Fitting a nanobody to a helical face of YgiN

A helical protein surface that mixes charged, polar and oily side chains poses an awkward chemical problem. A binder has to cover the oily parts, replace the water it strips from the polar ones, and fit around a backbone with little give. Our example is such a surface on the quinol monooxygenase YgiN from an unclassified Mesorhizobium, and our binder is a nanobody. Every structure and binding outcome here is computed, and none is measured.

The target sequence is: MMFIANLLARAETVDQVRDILIDLTRQTSAEPGAVSYHAAQSTSDPTHFNVVEQYRDHAAWESHMASPHVRDALSAFNYLLREPPAATAFEVFAEYMAAPADSRAI

The starting nanobody is: QLQLVESGGGLVQAGGSLRLSCTASGSFGVGGWFRQGPGKEREFVAVITGNGGSTYYVDSVKGRFTISRDNAKNTLYLQMNSLKSEDTAVYYCAAHLYYYDVELYWGKGTRVTVSS

Here is the predicted structure of the unmutated complex.
């Protein structure tokens, strides 16, 4: 199950929103049901963020949404965003993930 | 339905300190402060969450302002140190009843003036 969330930071809160999303990425990586989590900032509008996230199943997504780190982040977002986060659920029907670059090739 | 009353504003010299208080008519889940300077839009200052006590600040006040709360008194505080003329604004308290609520309740504001 894939979710895509749109976040619209206030002009003065861009850094705080980015910092929360960095921490959410780290903490979500420890969730057993989390498959992937990508936090991204628009290259043309620094106040626009997207989160593309994937969970093993619906129960894993519910566990994520009930977690203390997500509840705390959502509480803060009510103050940091111009409007509530908008998230849409998607069924993944095709995907590809490249292998990580070999660190010895530096 | 939640009423918020700010106090503690006033005139202060640059480099000085003030402590703002916001008393709620009942318990609240999450609370924060906003401010509106002359001719400007209302901007975020600080928020304190109910669970875990996480705090977030706008960059311009980090290290100078401290948000705190006293749940027994239904009161939110903003300790403002090392005040600058740029901090001159009407300061508004905001809160919501439950951590999952999206609507904020607002106070009427308290004026802070920082003179050079």
């Amino acid at each position: 199950m894939m979710f895509i969330a749109n976040l619209l930071a206030r002009a003065e809160t861009v850094d705080q929103v980015r910092d929360i999303l960095i921490d959410l990425t780290r903490q979500t990586s420890a969730e057993p049901g989390a498959v992937s989590y990508h936090a991204a900032q628009s290259t043309s509008d620094p106040t626009h963020f997207n989160v593309v996230e994937q969970y093993r199943d619906h129960a894993a997504w519910e566990s994520h949404m009930a977690s203390p780190h997500v509840r705390d982040a959502l509480s803060a977002f009510n103050y940091l965003l111009r409007e509530p986060p908008a998230a849409t659920a998607f069924e993944v029907f095709a995907e590809y993930m490249a292998a990580p670059a070999d660190s010895r090739a530096i | 339905q939640l009423q918020l009353v700010e106090s503690g504003g006033g005139l202060v010299q640059a480099g000085g300190s003030l402590r703002l208080s916001c008393t709620a008519s009942g318990s609240f889940g999450v609370g924060g402060w906003f401010r509106q300077g002359p001719g400007k839009e209302r901007e975020f200052v600080a928020v304190i969450t109910g669970n875990g006590g996480s705090t977030y600040y706008v960059d311009s006040v980090k290290g100078r302002f401290t948000i705190s709360r006293d749940n027994a008194k239904n009161t939110l505080y903003l300790q403002m140190n090392s005040l600058k003329s740029e901090d001159t604004a009407v300061y508004y308290c905001a809160a919501h009843l439950y951590y999952y609520d999206v609507e904020l309740y607002w106070g009427k504001g308290t004026r802070v003036t920082v003179s050079s």

Residues are numbered sequentially along each chain, without an antibody numbering scheme. Each trial mutates the working design, meaning the best so far, and is compared with it.

We begin with H96Q, in the binder's third antigen-binding loop, CDR3. The histidine rests against the target's helical residues Asn78 and Tyr79 and hydrogen bonds to the tyrosine. In this model, H96Q appears to leave the nanobody better at binding. Glutamine trades those contacts for a hydrogen bond to Asn78, which suggests that a flexible amide suits the asparagine opposite. We carry H96Q forward.

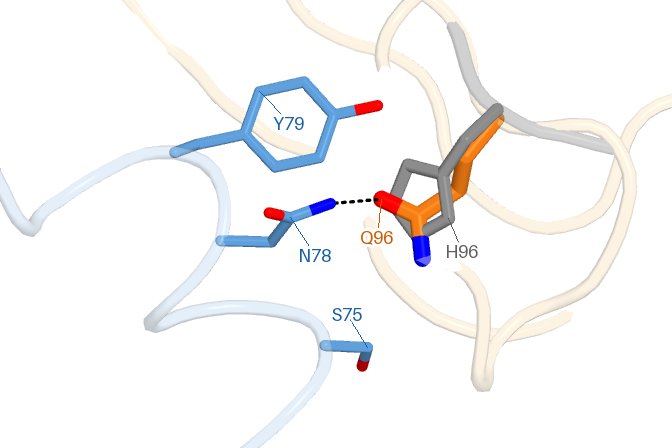
H96Q beside target Ser75, Asn78 and Tyr79, with the old side chain gray, the new one orange and target residues blue. These views use one predicted model apiece and draw its polar contacts as dashes; the text follows the consensus of the predictions, so the two can differ.

Next is G32M, in the binder's CDR1, where the glycine only grazes target Tyr79. For this variant, predicted binding deteriorates sharply. The model cannot place it on the target with confidence, so there are no new contacts to read. Glycine has no side chain, and methionine may fill space that the target needs.

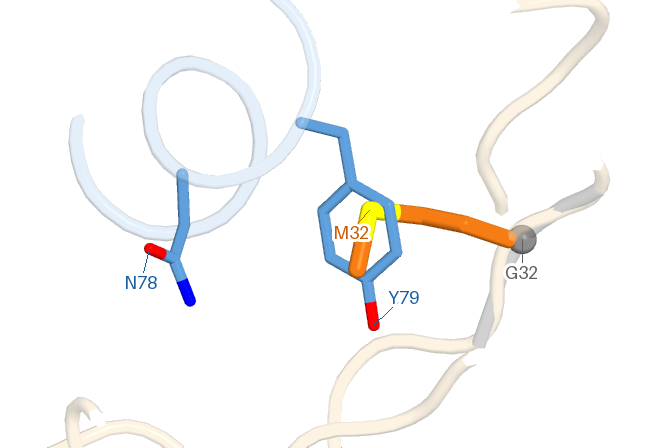
G32M laid onto the earlier design's pose, with target Asn78 and Tyr79.

In the same loop, V30K replaces a valine that lies against target Tyr79 and makes a backbone hydrogen bond to it. The variant is predicted to bind far less strongly than the working design. No reliable complex emerges. A long, charged lysine is plausibly hard to accommodate where a compact side chain meets an aromatic ring.

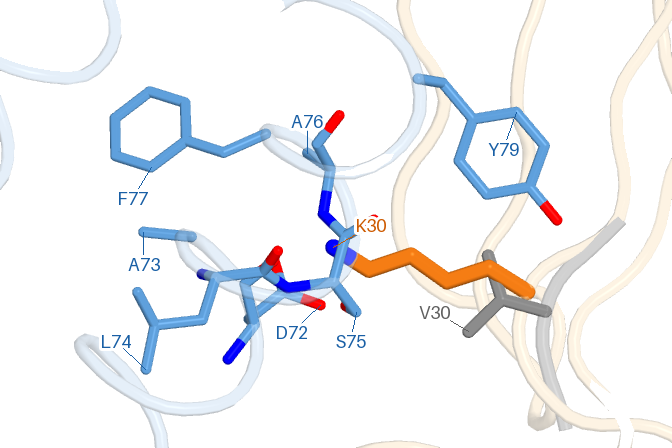
V30K laid onto the earlier design's pose, with target residues including Ser75, Ala76 and Tyr79.

S54R/Y99Q changes two binder loops. Ser54, in CDR2, hydrogen bonds to target Asp72, while Tyr99, in CDR3, leans on target Arg71 and hydrogen bonds to it. The modelled interaction suffers. The new arginine forms a salt bridge with target Asp23, and the glutamine hydrogen bonds to target Asp72 and, through backbone, Ser75. These gains may not repay the lost Arg71 contacts and the lost bond from binder Gln96 to target Asn78, though we cannot divide the blame between the mutations.

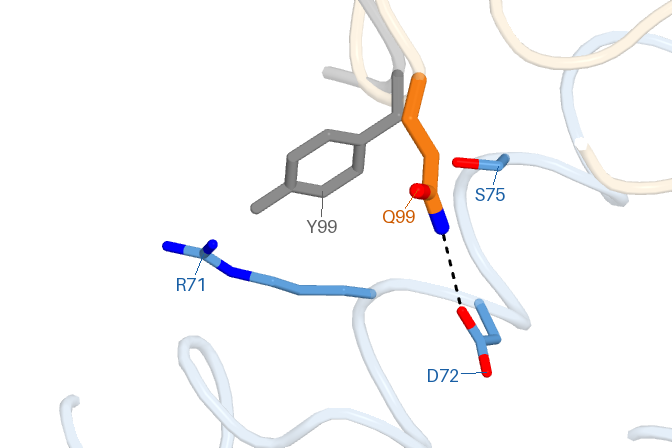
Y99Q with target Arg71, Asp72 and Ser75.

S54D/A95G alters the same serine, the partner of target Asp72, along with a CDR3 alanine that scarcely reaches target Tyr79. The pair strongly disfavors binding in the prediction, and the bound arrangement is left uncertain. Aspartate could repel Asp72, and glycine could loosen CDR3, but the trial isolates neither effect.

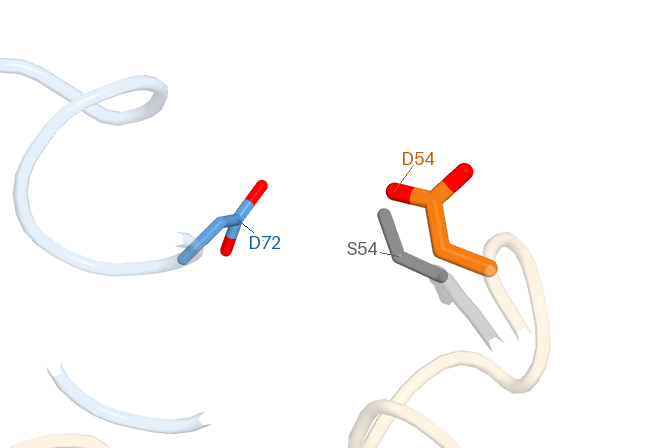
S54D with target Asp72.

Now consider V47F/V102M. Binder Val47, at the foot of CDR2, touches target Tyr79, and binder Val102, in CDR3, makes a backbone hydrogen bond to target Asn78. The interface is expected to be much less stable. With no trustworthy structure, we can only suspect that phenylalanine crowds Tyr79, and the methionine may also be responsible.

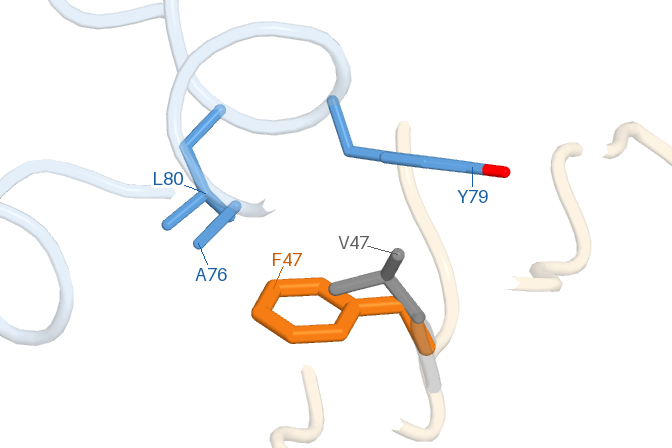
V47F with target Ala76, Tyr79 and Leu80.

Q96I replaces the binder glutamine that hydrogen bonds to target Asn78. In this model, the mutation appears to leave the nanobody worse at binding. Isoleucine settles against Asn78 and Tyr79, and binder Ala94 gains a backbone hydrogen bond to that tyrosine. The added packing seems a poor exchange for the amide, so the working design still carries only H96Q.

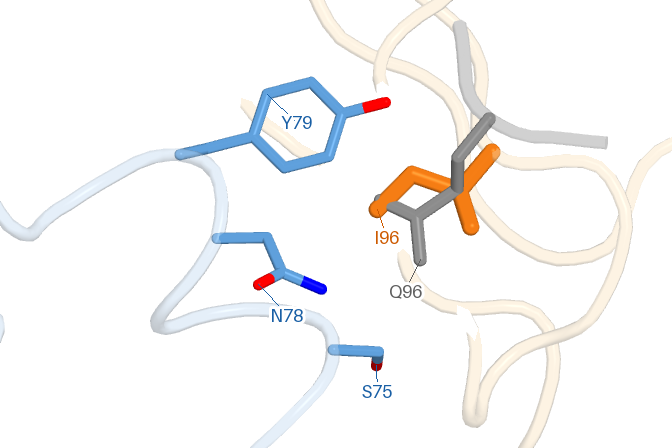
Q96I with target Ser75, Asn78 and Tyr79.

Y99W changes the CDR3 tyrosine that both contacts and hydrogen bonds to target Arg71. For this variant, computed binding improves. Tryptophan gives up the hydrogen bond but stays against Arg71. Elsewhere, binder Gln96 gains a hydrogen bond to target Tyr79, and binder Val102 meets target Pro84. A broad aromatic face suits arginine's flat, charged end and its aliphatic stem, which may matter more here than a hydroxyl. Y99W joins the working design.

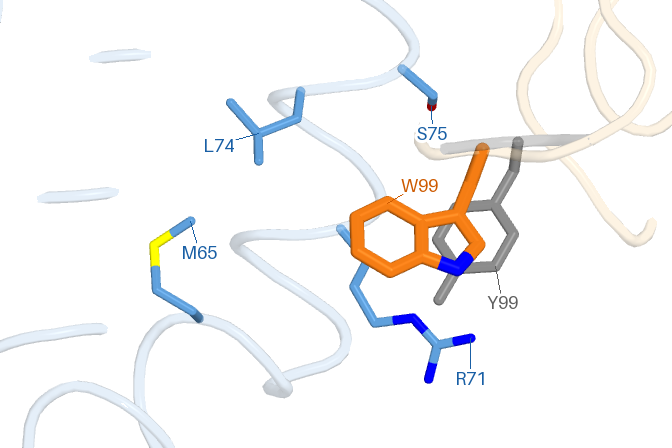
Y99W with target Met65, Arg71, Leu74 and Ser75.

In V30T/E103D, the binder's valine sits against target Ser75 and Tyr79, with a backbone hydrogen bond to the latter, while its CDR3 glutamate only brushes target Asn78. The variant is predicted to bind more strongly than the working design. Threonine keeps valine's contacts and adds a hydrogen bond to Ser75, and the aspartate stays peripheral. Binder Gln96 gains contact with Ser75 and a backbone hydrogen bond to Tyr79, and binder Trp99 reaches target Leu74. Adding a hydroxyl without adding bulk is an attractive explanation, but neither mutation is tested alone. We keep both.

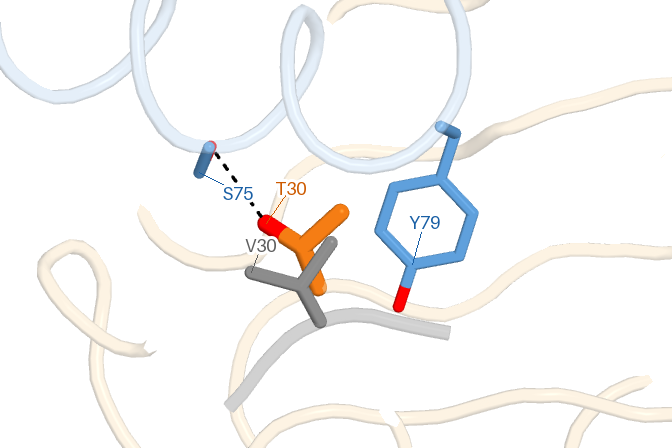
V30T with target Ser75 and Tyr79.

D103Y then replaces that binder aspartate, which has only a glancing contact with target Asn78. The predicted interaction suffers. Tyrosine is just as marginal to the interface, so the contacts do not explain the result.

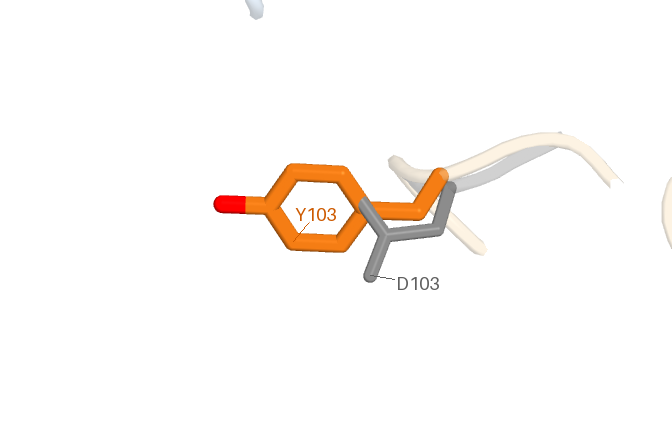
D103Y, with no target residue near enough to be drawn.

G52H puts a ring on a CDR2 glycine at the fringe of target Asp72. The mutation has a roughly neutral influence on modelled binding. Histidine lies against target Pro68 and Asp72, with a backbone hydrogen bond to the aspartate. Perhaps these contacts only offset the cost of displacing water or straining the loop. The working design keeps its glycine.

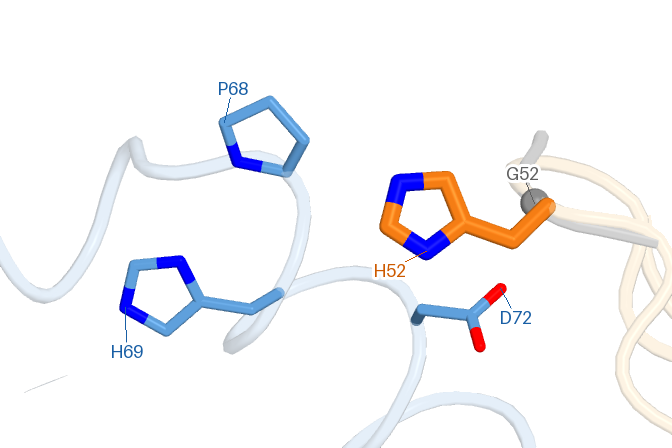
G52H with target Pro68, His69 and Asp72.

Y56N, at the far end of CDR2, replaces a tyrosine that spans the target's helical residues Gln16, Ile20 and Ala76. The computed interface is much less stable. Asparagine hardly reaches Gln16 and Ile20, and binder Thr49 also loses touch with Ala76. A short polar side chain probably leaves this largely nonpolar patch uncovered.

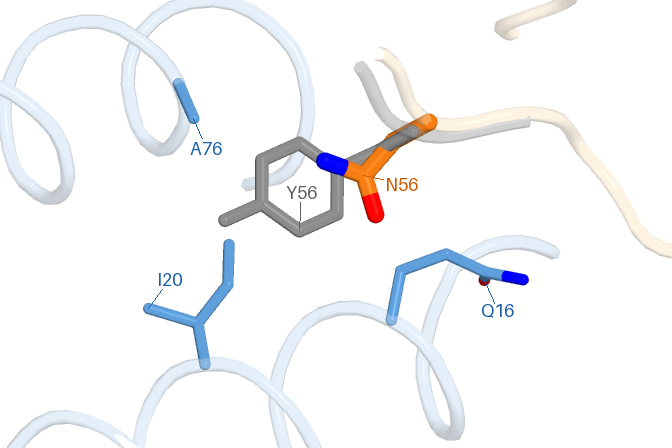
Y56N with target Gln16, Ile20 and Ala76.

D101T changes a CDR3 aspartate that makes a backbone hydrogen bond to target Asn78. In this model, the nanobody appears to bind less well. Threonine keeps that bond and binder Val102 adds another, but binder Gln96 loses its bond to Asn78 and binder Trp99 leaves target Leu74. The aspartate may therefore help indirectly, by shaping the loop.

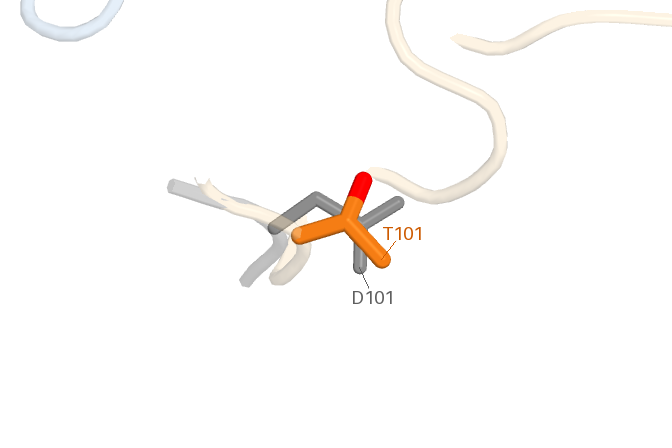
D101T, with no target residue near enough to be drawn.

Y56A/A95F exchanges the binder tyrosine covering target Gln16, Ile20 and Ala76, together with the binder alanine that skims target Tyr79. Predicted binding deteriorates greatly. Ala56 retains only Gln16, and Phe95 makes little more contact than before. The hydrogen bonds from binder Thr30 to target Ser75 and from binder Gln96 to target Asn78 also disappear. Losing the tyrosine could be enough, given Y56N, although the phenylalanine may contribute.

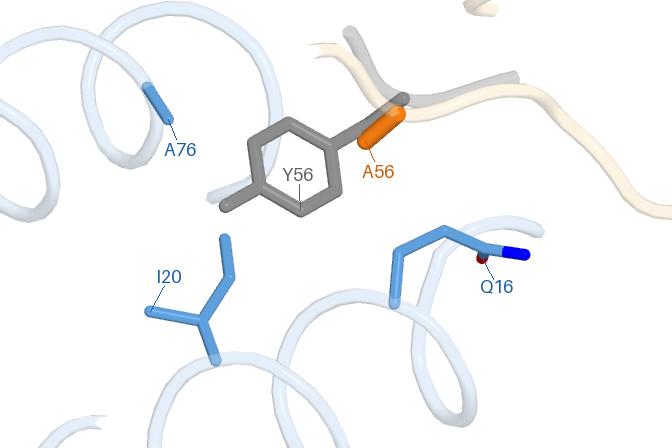
Y56A with target Gln16, Ile20 and Ala76.

G32M now comes up in the updated working design, where the glycine still lies just within reach of target Tyr79. The variant is expected to bind far less strongly. Again the model finds no convincing placement. The same result in two backgrounds supports the idea that this position has little room to spare.

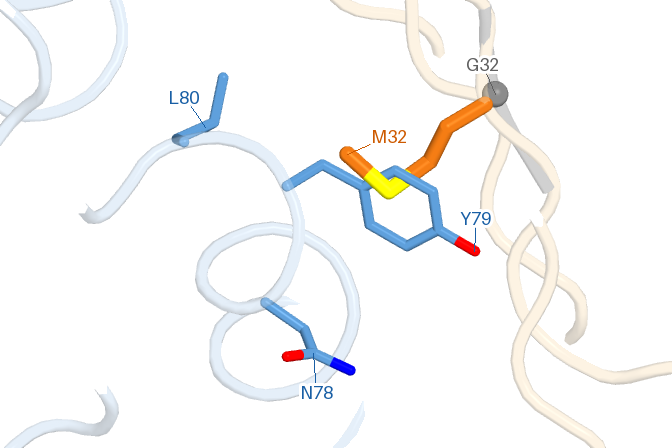
G32M laid onto the earlier design's pose, with target Asn78, Tyr79 and Leu80.

T30L replaces the binder threonine that nestles against target Ser75 and Tyr79, hydrogen bonding to the serine and, through backbone, to the tyrosine. The modelled interaction suffers badly, and no dependable complex results. Since uncharged leucine fares as lysine does, size or shape is a likelier common cause than charge.

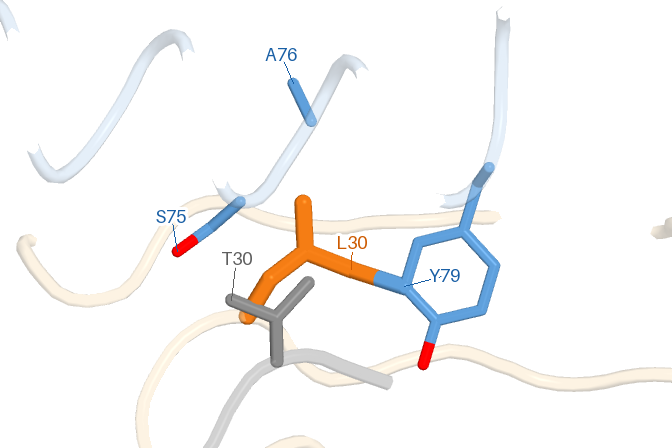
T30L with target Ser75, Ala76 and Tyr79.

L104V shortens a leucine near the end of CDR3 that rests on target Asn78 and Tyr79. The mutation is predicted to disfavor binding. Valine holds only Tyr79, while binder Gln96 loses its contacts with target Ser75 and Asn78, and binder Trp99 parts from target Leu74. Leucine's reach may help seat the whole loop.

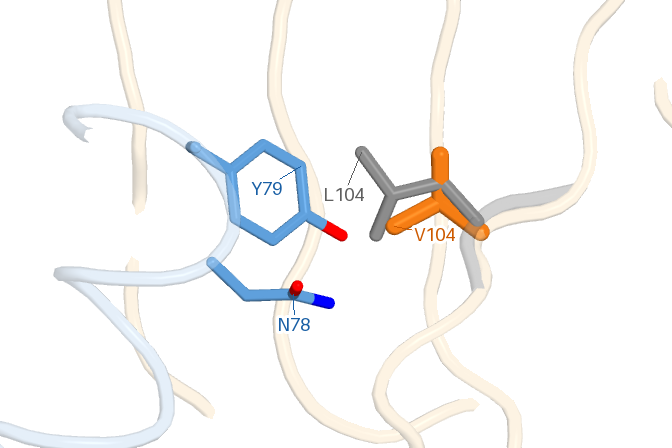
L104V with target Asn78 and Tyr79.

L104Y puts an aromatic ring in place of the same leucine, against target Asn78 and Tyr79. The modelled interface is far less stable. Tyrosine touches both and hydrogen bonds to the Asn78 backbone, but binder Thr30 loses its bond to target Ser75, and binder Gln96 loses its Ser75 contact and its backbone bond to Tyr79. The larger ring seems to fit at its neighbors' expense.

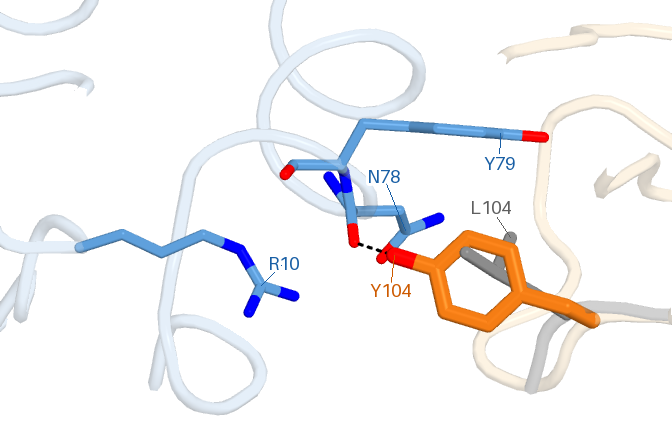
L104Y with target Arg10, Asn78 and Tyr79.

Q96L replaces the binder glutamine, which now touches target Ser75, hydrogen bonds to Asn78 and makes a backbone hydrogen bond to Tyr79. In this model, Q96L appears to leave the nanobody worse at binding. Leucine keeps the Ser75 contact and the backbone bond, but can only lean against Asn78. As with isoleucine, the missing amide is the likely cost.

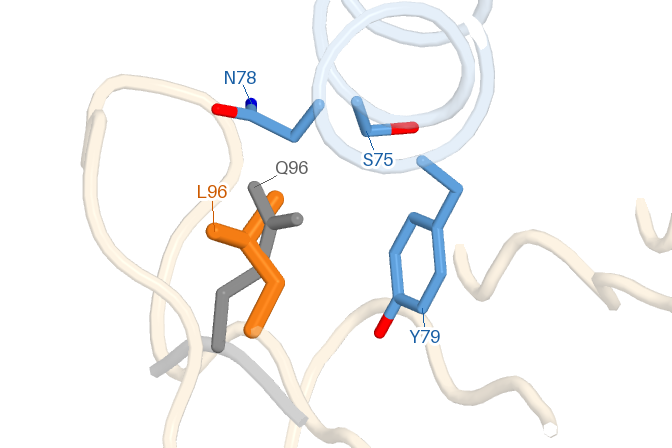
Q96L with target Ser75, Asn78 and Tyr79.

The best design overall is therefore V30T/H96Q/Y99W/E103D, which is predicted to bind far better than the starting nanobody and has a confidently modelled interface.

Its sequence is: QLQLVESGGGLVQAGGSLRLSCTASGSFGTGGWFRQGPGKEREFVAVITGNGGSTYYVDSVKGRFTISRDNAKNTLYLQMNSLKSEDTAVYYCAAQLYWYDVDLYWGKGTRVTVSS

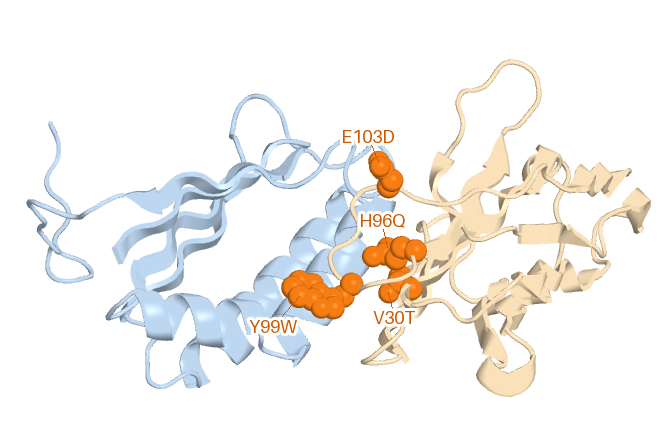
The whole final complex, with the target pale blue, the binder pale orange and the side chains that differ from the start as orange spheres.

So what does this target want? The predictions favor a close fit around its Tyr79, supplied by binder Thr30, Phe34, Phe44, Val47 and Leu104, although the two phenylalanines are never varied. On the binder, they favor a small, beta-branched residue at 30, glycine at 32, and leucine at 104 over a shorter or an aromatic side chain. Around that center, they favor glutamine at 96 to hydrogen bond with target Asn78, tryptophan at 99 against target Arg71 and Leu74, and tyrosine at 56 across target Gln16, Ile20 and Ala76. Aspartates at binder positions 101 and 103 are worth keeping, for less clear reasons.

The same predictions argue against adding bulk around the target's Tyr79, shrinking the binder's Tyr56, or swapping its Gln96 for a hydrocarbon. They also caution against trusting a new contact on its own, since an added hydrogen bond or salt bridge can come with losses elsewhere in the interface.